The target is a ubiquitin-like domain-containing protein from Eubacteriales, possibly a single domain of a longer chain. Its binding site combines a patch of beta strands with the neighbouring loops.

Target sequence: MIQVWVPGLGREFEFVLPDSMRIHQLVKLMAKILMEEYPESNAQSQELRLVEKQTLLALHPRNTVAESGMADGKEYMLM

The binder is a 119-residue nanobody, numbered sequentially along its chain rather than by an antibody scheme.

Starting binder sequence: EVQLVESGGGLVQPGGSLRLSCAASGRTSSILVVGWFRQAPGQEREFVALIIWSSGVTDYSDSAKGRFTISRDNAKNTVYLQMNSLKPEDTGVYFCAALTDSGSPYPYWGQGTQVTVSS

The predicted pose of the binder on its target:
């Protein structure tokens, strides 16, 4: 269970993610969900990245969830 | 690109207050988020607070909630950390960091300012 905060919307989302999913796929999925629930967000036209809150490191788009070290104890922002 | 300089650290008694400043220069329009972090000797650097540059939305660690306030001066490229009710456990080097809209995954870091809470 991975929690992702979207600061621009003030919303937090939860996901169950396969270890083999790549970060760019995850970001695309999140952007699609945001556009469906918040059409005014313009999320699909933005260059969004996943950022680990505890480090302010942006996750590399080509890495998998496993390679990125995503874990329940870490917090993420889509921005 | 972006340079960050912290200031305002010092020696303070328990229960006291300090205000830290993080002055940003360079391509400051590229900043997405600024955070404060701290590191005590022998420990890993830990998140304290952050502020989203465009909206002013803030978030805090559990240890900071209720005692610390992060803010931004709209007229300056400066972020503040107001620290109240300081405890010896708050002792450490405080760093600010800024993640920008560049292609780099790495934030820019300041050099740090020492905060010591001791009787």

The target's strands contribute W5, R49, V51, M77 and M79 to the site, and its loops contribute P7, G8, the stretch from K53 to H60, and E75. Nothing here comes from an assay: all structures and effects on binding are computed. Each mutant carries replacements in the binder and is compared with the baseline, the best design so far.

Assess whether the L50F+G103P mutant is likely to gain or lose affinity.

Result: Likely to lose affinity. In CDR2, F50 touches the same target residues as the leucine, W5, K53 and M77, while CDR3 position 103 still only grazes target R49. Nearby, binder F47 loses its packing on target K53, and binder D59 its packing on target W5. The larger ring may crowd its neighbours, though the proline could also contribute. The starting design remains the baseline.

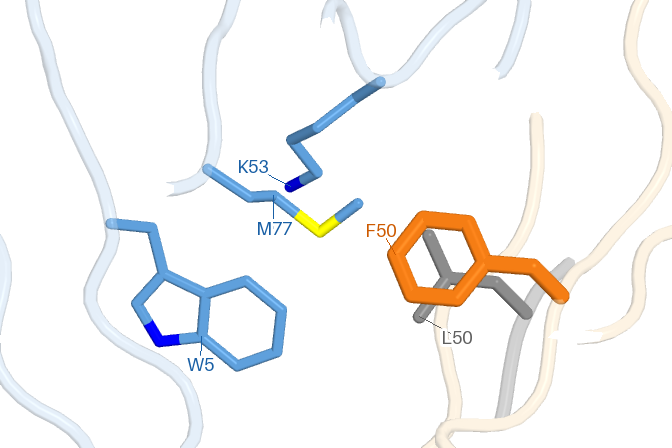
L50F beside target W5, K53 and M77, with the old side chain gray, the new one orange and target residues blue. These views use one predicted model apiece and draw its polar contacts as dashes; some don't hold up in repeat predictions, and the text doesn't count them.

With D59E+L99E, is predicted binding tightened or loosened?

Result: Loosened considerably, by the look of it. E59 in CDR2 keeps the aspartate's salt bridge to target K53 and its packing on W5. In CDR3, E99 trades the leucine's contact with target V51 for a salt bridge to R49. An exposed charge pair may be poor compensation for hydrophobic packing, but the longer acid at 59 could be costly too.

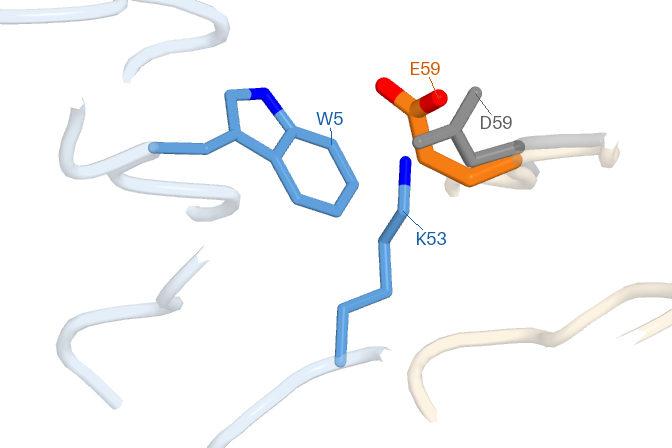
D59E with target W5 and K53.

Following T100F+P107I, how does the binder compare with the baseline in modelled binding?

Result: It is predicted to bind worse. Both positions lie in CDR3. F100 loses the threonine's hydrogen bond with target R49, which involves the backbone, while I107 adds target L57 to the proline's contact with L56. Despite gains elsewhere, binder P105 loses its backbone hydrogen bond with target A58, and binder Y106 leaves target L57. The proline may have been holding this loop in shape.

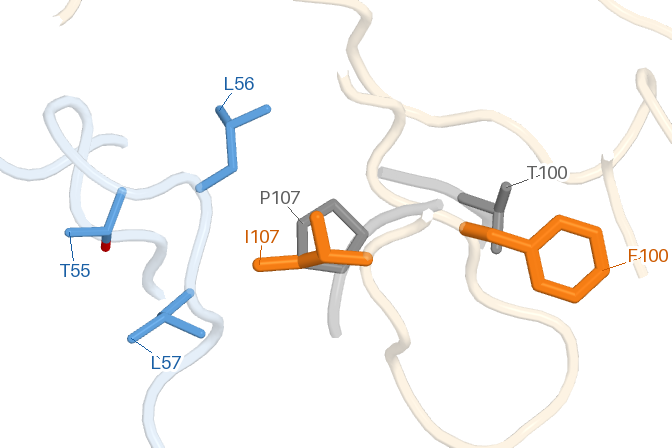
P107I and T100F, shown with target T55, L56 and L57.

Consider G35K+Y106V. Does it raise, lower or preserve predicted binding?

Result: It lowers it sharply in the prediction, and the mutant cannot be placed reliably on the target. In the baseline, G35 of CDR1 just brushes target L56, and Y106 of CDR3 rests on target L57. A long, charged lysine may not fit where glycine sits, although the loss of the tyrosine is not tested separately.

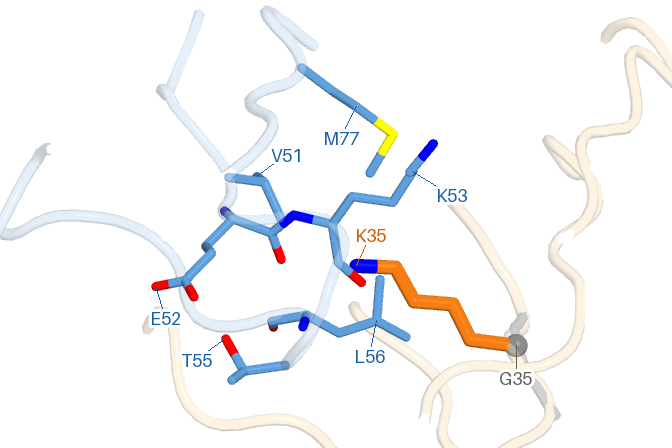
G35K overlaid on the earlier pose, among target V51, K53, T55, L56 and M77.

Does V33I+S104N leave the expected affinity intact?

Result: Yes, predicted affinity is about the same. I33 in CDR1 covers target L56 and M79 as the valine does, and N104 in CDR3 gives up only a faint contact with target R49. Gains and losses elsewhere appear to cancel. The extra carbon at 33 seems tolerated, but the starting design stays as the baseline.

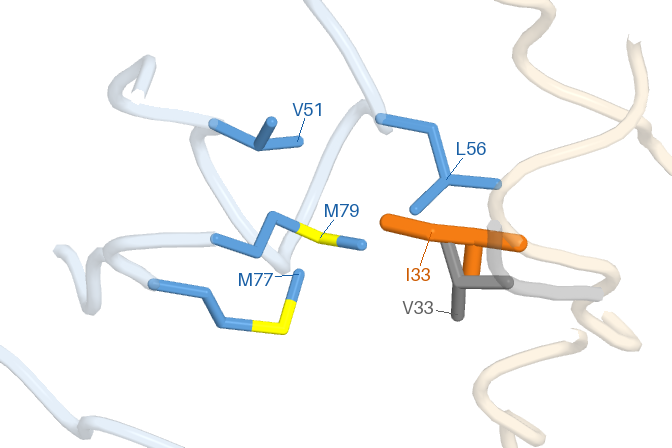
V33I with target V51, L56, M77 and M79.

Is the V57Q+Y106E mutant predicted to bind worse than the baseline?

Result: No, it is predicted to bind better. Q57 in CDR2 keeps the valine's packing on target W5 and adds a hydrogen bond to the backbone of target G8. E106 still lies against target L57, so that contact needs no aromatic ring, and binder I52 gains target W5. Glutamine plausibly suits a spot where a ring adjoins exposed backbone, though the credit belongs to the pair. Both replacements enter the baseline.

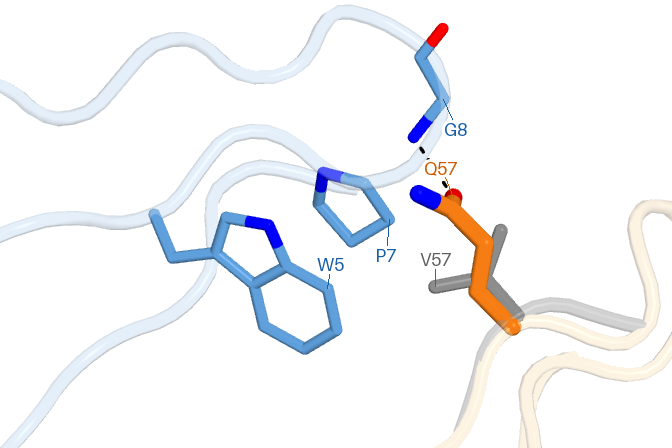
V57Q with target W5, P7 and G8.

Is S55T+L99K+P105L likely to gain or lose affinity?

Result: Likely to gain affinity. L105 in CDR3 keeps the proline's packing and backbone hydrogen bond with target A58 and also reaches H60. K99 brings a positive charge near target R49, yet preserves the packing on V51, presumably through its carbon chain. Position 55 in CDR2 makes no lasting contact before or after. Binder L32 gains target R49 and M79, and the added packing may outweigh the repulsion and the loss of two backbone hydrogen bonds with R49. All three replacements are carried forward.

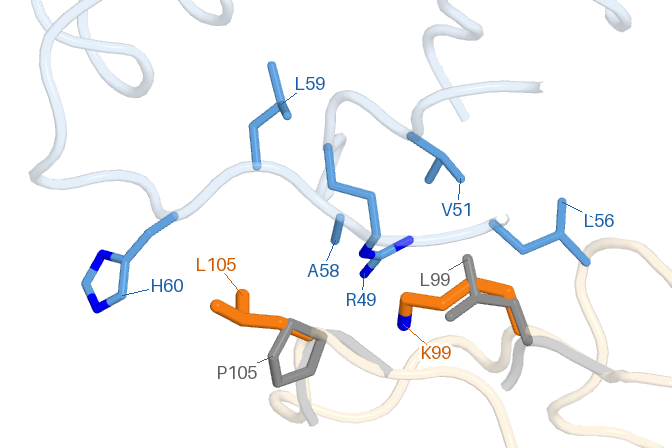
P105L and L99K with target R49, V51, A58 and H60.

With G35T+D59S+D101S, does the model tighten or loosen binding?

Result: Binding looks looser. S59 offers target K53 only a hydrogen bond in place of a salt bridge and packing, and S101 in CDR3 loses a backbone hydrogen bond with target R49. T35, like the glycine, hardly meets target L56, while binder V33 loses its contact there. Weaker attraction to the two basic target residues is a reasonable explanation.

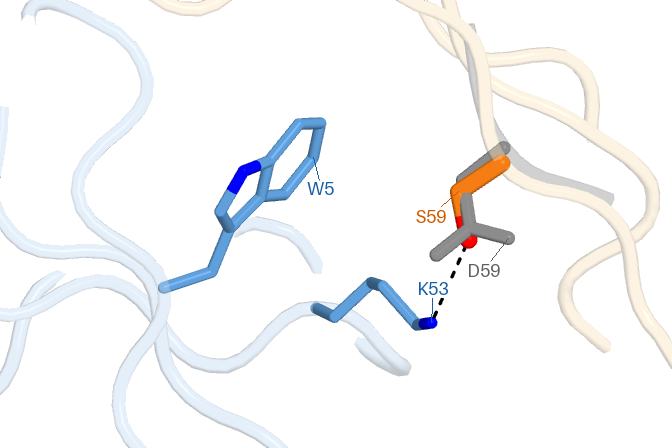
D59S with target W5 and K53.

Following L32T+L50Y+A97L, how does predicted binding compare with the baseline?

Result: It is predicted to be far worse, and no dependable complex emerges. In the baseline, L32 of CDR1 lies on target R49 and M79, L50 meets target W5, K53 and M77, and A97 of CDR3 skims target L56. Threonine removes hydrophobic surface, while the other two replacements add bulk where space may be short. Any of them could be responsible.

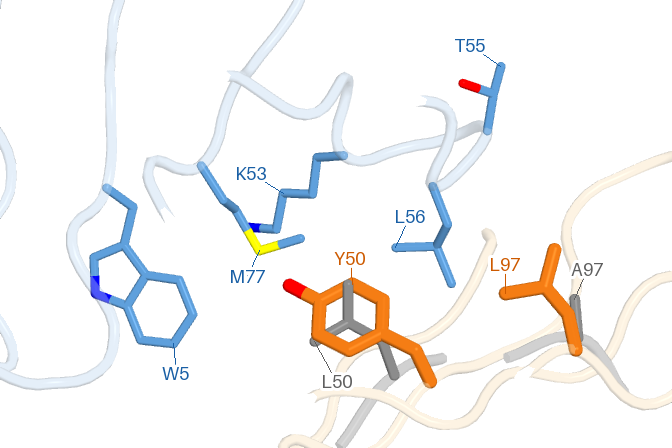
L50Y and A97L with target W5, K53, L56 and M77.

Consider I52M+Q57V+L105Q. Is modelled binding raised, lowered or preserved?

Result: Lowered, according to the model. M52 in CDR2 adds target M79 to the isoleucine's contacts with W5 and P7. V57 keeps target W5 but loses P7, which the glutamine touches in this baseline. Q105 gains a hydrogen bond to the backbone of target A58 but no longer packs on that residue. Binder V33, F47 and D59 each shed a contact as well, so the lost packing seems to outweigh the additions.

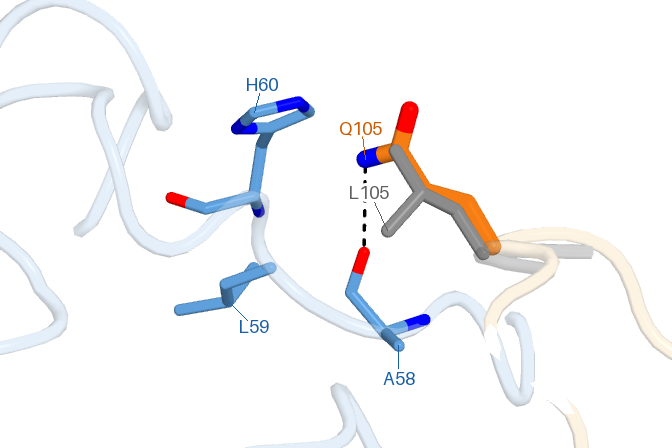
L105Q with target A58, L59 and H60.

Does I52L+L105K+P107R leave predicted affinity intact?

Result: No, predicted affinity drops steeply. L52 keeps target W5 and P7, but K105 loses the leucine's whole hold on target A58 and H60. R107 leaves target L56 for L57 and a hydrogen bond to the backbone of T55, and binder L32 loses target R49 and M79. Two new positive charges in CDR3 may displace the loop from a surface that already carries an arginine.

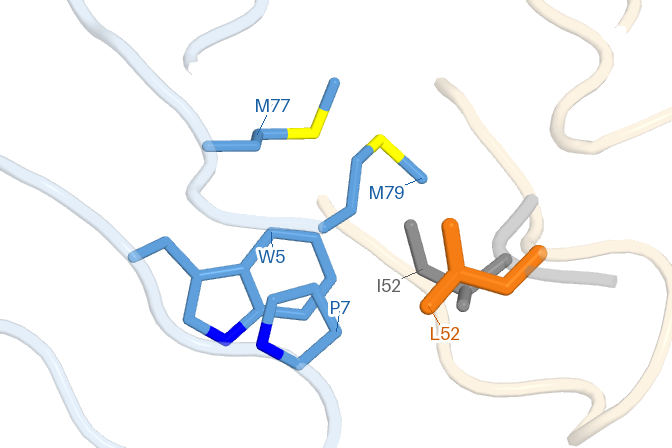
I52L with target W5, P7, M77 and M79.

Is D59E+K99Y expected to bind worse than the baseline?

Result: Yes, much worse in the prediction. E59 keeps the salt bridge to target K53 and adds W5. Y99 removes the repulsion with target R49 and spreads from V51 onto A58 and M79. These look like gains, but binder L32 loses target R49 and binder L50 loses target W5, perhaps through crowding. D59E also appears in the earlier D59E+L99E mutant, so the blame cannot be put on the ring alone.

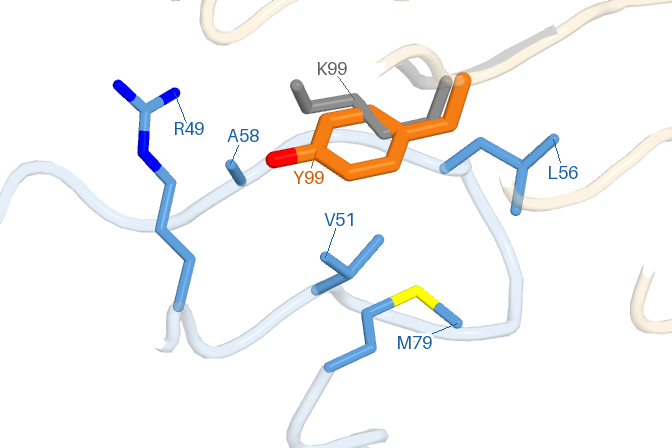
K99Y with target R49, V51, A58 and M79.

Assess whether S54R+G103D is likely to gain or lose affinity.

Result: Likely to gain affinity. Neither position 54 in CDR2 nor position 103 in CDR3 holds a stable contact with the target, before or after, so the contacts do not explain the gain. Loop shape or longer-range electrostatics might be involved. Both replacements join the baseline.

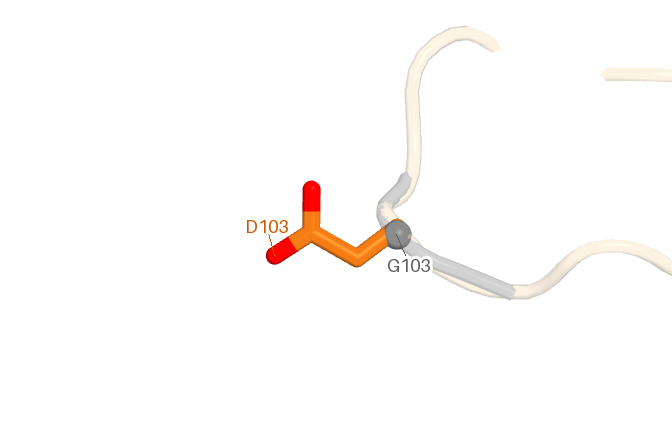
G103D, with no target residue near enough to be drawn.

With G35W+D59I+A97Y, is computed binding tightened or loosened?

Result: Greatly loosened, it appears, and the model finds no convincing placement. G35 and A97, small residues at the edge of target L56, both become large aromatics that probably lack room. Isoleucine at 59 also cannot form the aspartate's salt bridge with target K53.

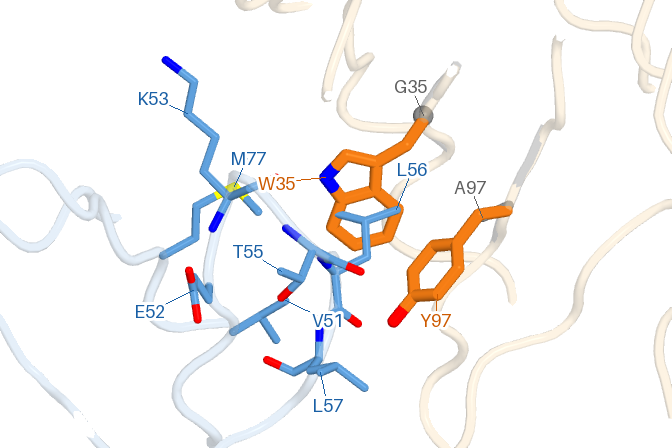
G35W and A97Y overlaid on the earlier pose, near target V51, K53, T55, L56 and L57.

Following K99L+L105W, how does the mutant compare with the baseline in expected binding?

Result: It is predicted to bind worse. L99 keeps target V51 and removes the like-charge pairing with R49. W105 retains the leucine's contacts and extends to target R49, L59 and P61. Around target R49, binder L32 and D101 lose their contacts while binder T100, S102 and S104 gain backbone hydrogen bonds. CDR3 seems to settle differently, and the broader contact brings no predicted benefit.

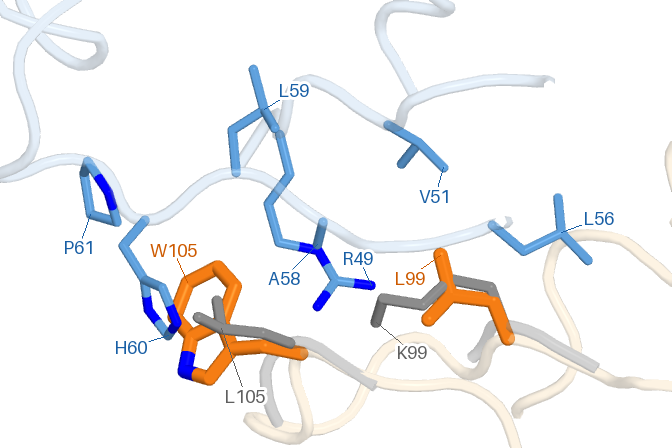
L105W and K99L with target R49, V51, A58, H60 and P61.

Consider L32V+L105K. Does it raise, lower or preserve computed binding?

Result: It lowers predicted binding markedly. The shorter V32 keeps target M79 but no longer reaches R49. K105 loses the backbone hydrogen bond with target A58 and only skims L56, L57 and H60. Binder V33 and the framework residues F37 and F47 also lose contacts along target Q54 to L56. Both mutants carrying K105 lose the leucine's hold, suggesting that lysine suits this spot poorly.

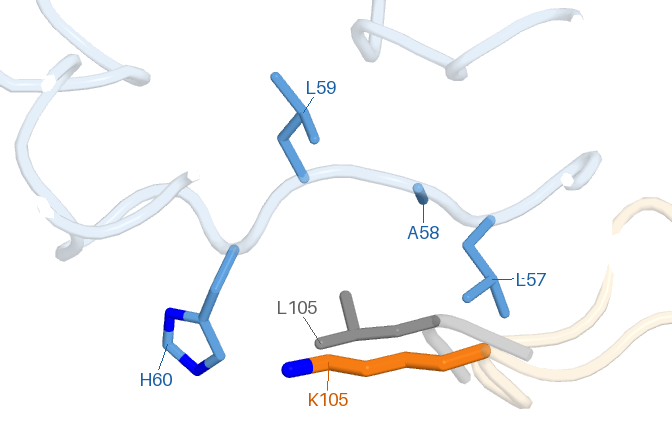
L105K with target L57, A58, L59 and H60.

Does Q57Y+K99F leave the modelled affinity intact?

Result: No, modelled affinity falls a long way. Y57 stays on target W5 but lacks the glutamine's hydrogen bond to G8. F99 extends from target V51 onto R49, A58 and M79, while binder L32 and D101 lose target R49. As with tyrosine at 99, a ring may be pushing L32 aside, though the change at 57 could share the cost.

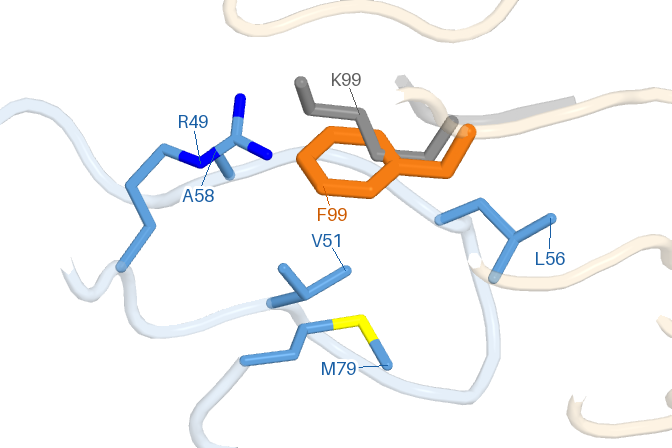
K99F with target R49, V51, A58 and M79.

Is L50F+D59G+E106F a worse binder than the baseline in the prediction?

Result: Yes, it is predicted to be far worse, and its position on the target is uncertain. The baseline's L50 lies against target K53 and M77, D59 pairs with target K53, and E106 rests on target L57. Adding bulk at 50 while removing the acid at 59 probably disrupts the fit around K53. A ring at 106 is a weaker suspect, since the starting design has one.

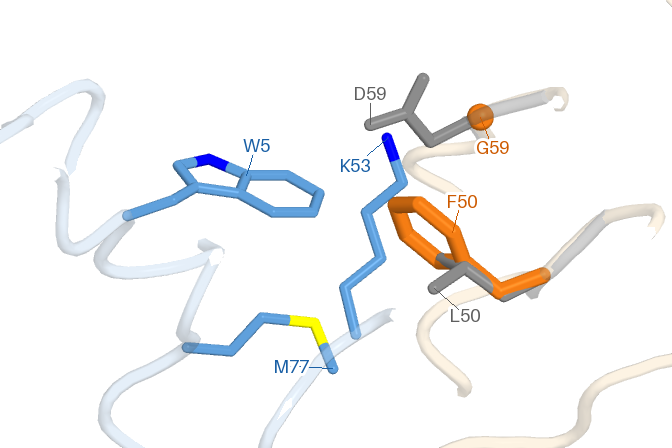
L50F and D59G overlaid on the earlier pose, with target W5, K53 and M77.

Is K99Q+D101A+P107N likely to gain or lose affinity?

Result: Likely to lose affinity. Q99 keeps target V51 and hydrogen-bonds to the backbone of L56, while A101 loses the backbone hydrogen bond with target R49. N107 keeps target L56 and adds L57 and a hydrogen bond to the backbone of T55. However, binder L105 loses its hydrogen bond with target A58, and binder E106 leaves target L57. This echoes the mutant carrying P107I and again suggests that the proline positions the residues before it.

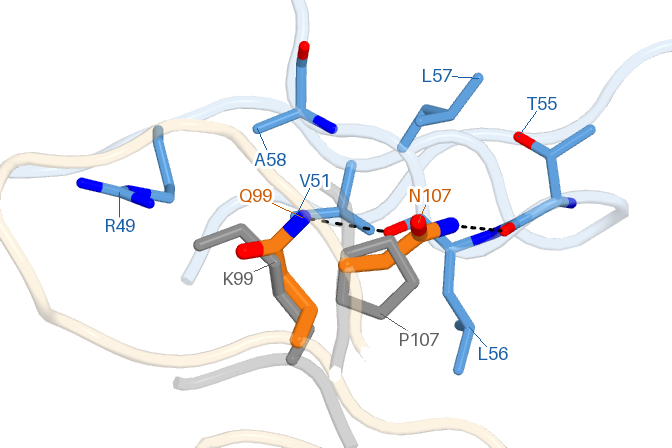
K99Q and P107N with target R49, V51, T55, L56, L57 and A58.

The best design overall is the starting nanobody with S54R+S55T+V57Q+L99K+G103D+P105L+Y106E. It is predicted to bind far better than the start, and its interface is modelled with confidence.

Final binder sequence: EVQLVESGGGLVQPGGSLRLSCAASGRTSSILVVGWFRQAPGQEREFVALIIWRTGQTDYSDSAKGRFTISRDNAKNTVYLQMNSLKPEDTGVYFCAAKTDSDSLEPYWGQGTQVTVSS

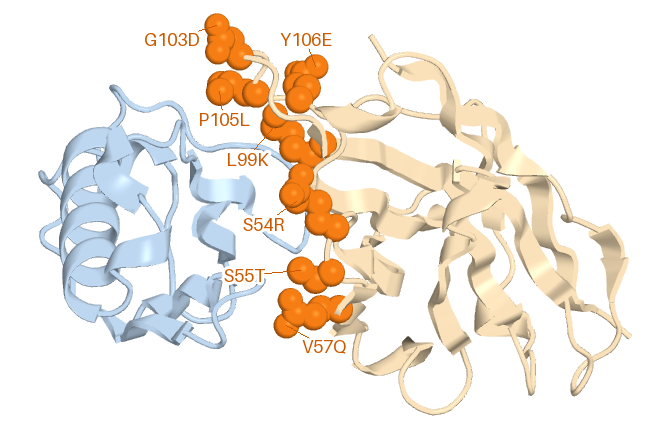
The final complex, with the target pale blue, the binder pale orange and the side chains that differ from the start as orange spheres.

Every mutant combines replacements, so preferences at single positions are inferences. The predictions favor a hydrophobic centre of moderate-sized binder side chains: L32 on target R49 and M79, valine or isoleucine at 33 on target L56 and M79, L50 on target K53 and M77, and I52 on target W5 and P7. Framework F37 and F47 cover the target loop from K53 to L56. At the rim, the model favors binder Q57, which reaches target W5 and the backbone of G8, and the short acid D59, which pairs with target K53.

In CDR3, the predictions favor a slender K99 on target V51 despite the nearby R49, with D101 making a backbone hydrogen bond to that arginine. They also favor L105 on target A58 and H60, E106 on target L57, and P107 on target L56, apparently preserving the backbone pairing with A58. Binder R54 and D103 help as a pair in the model, without steady target contact.

The predictions disfavor mutants with added bulk at binder positions 35 and 97, rings at 50 or 99, lysine at 105, or the loss of D59 or P107. Extra contacts from one larger side chain tend to bring no predicted gain when its neighbours lose theirs.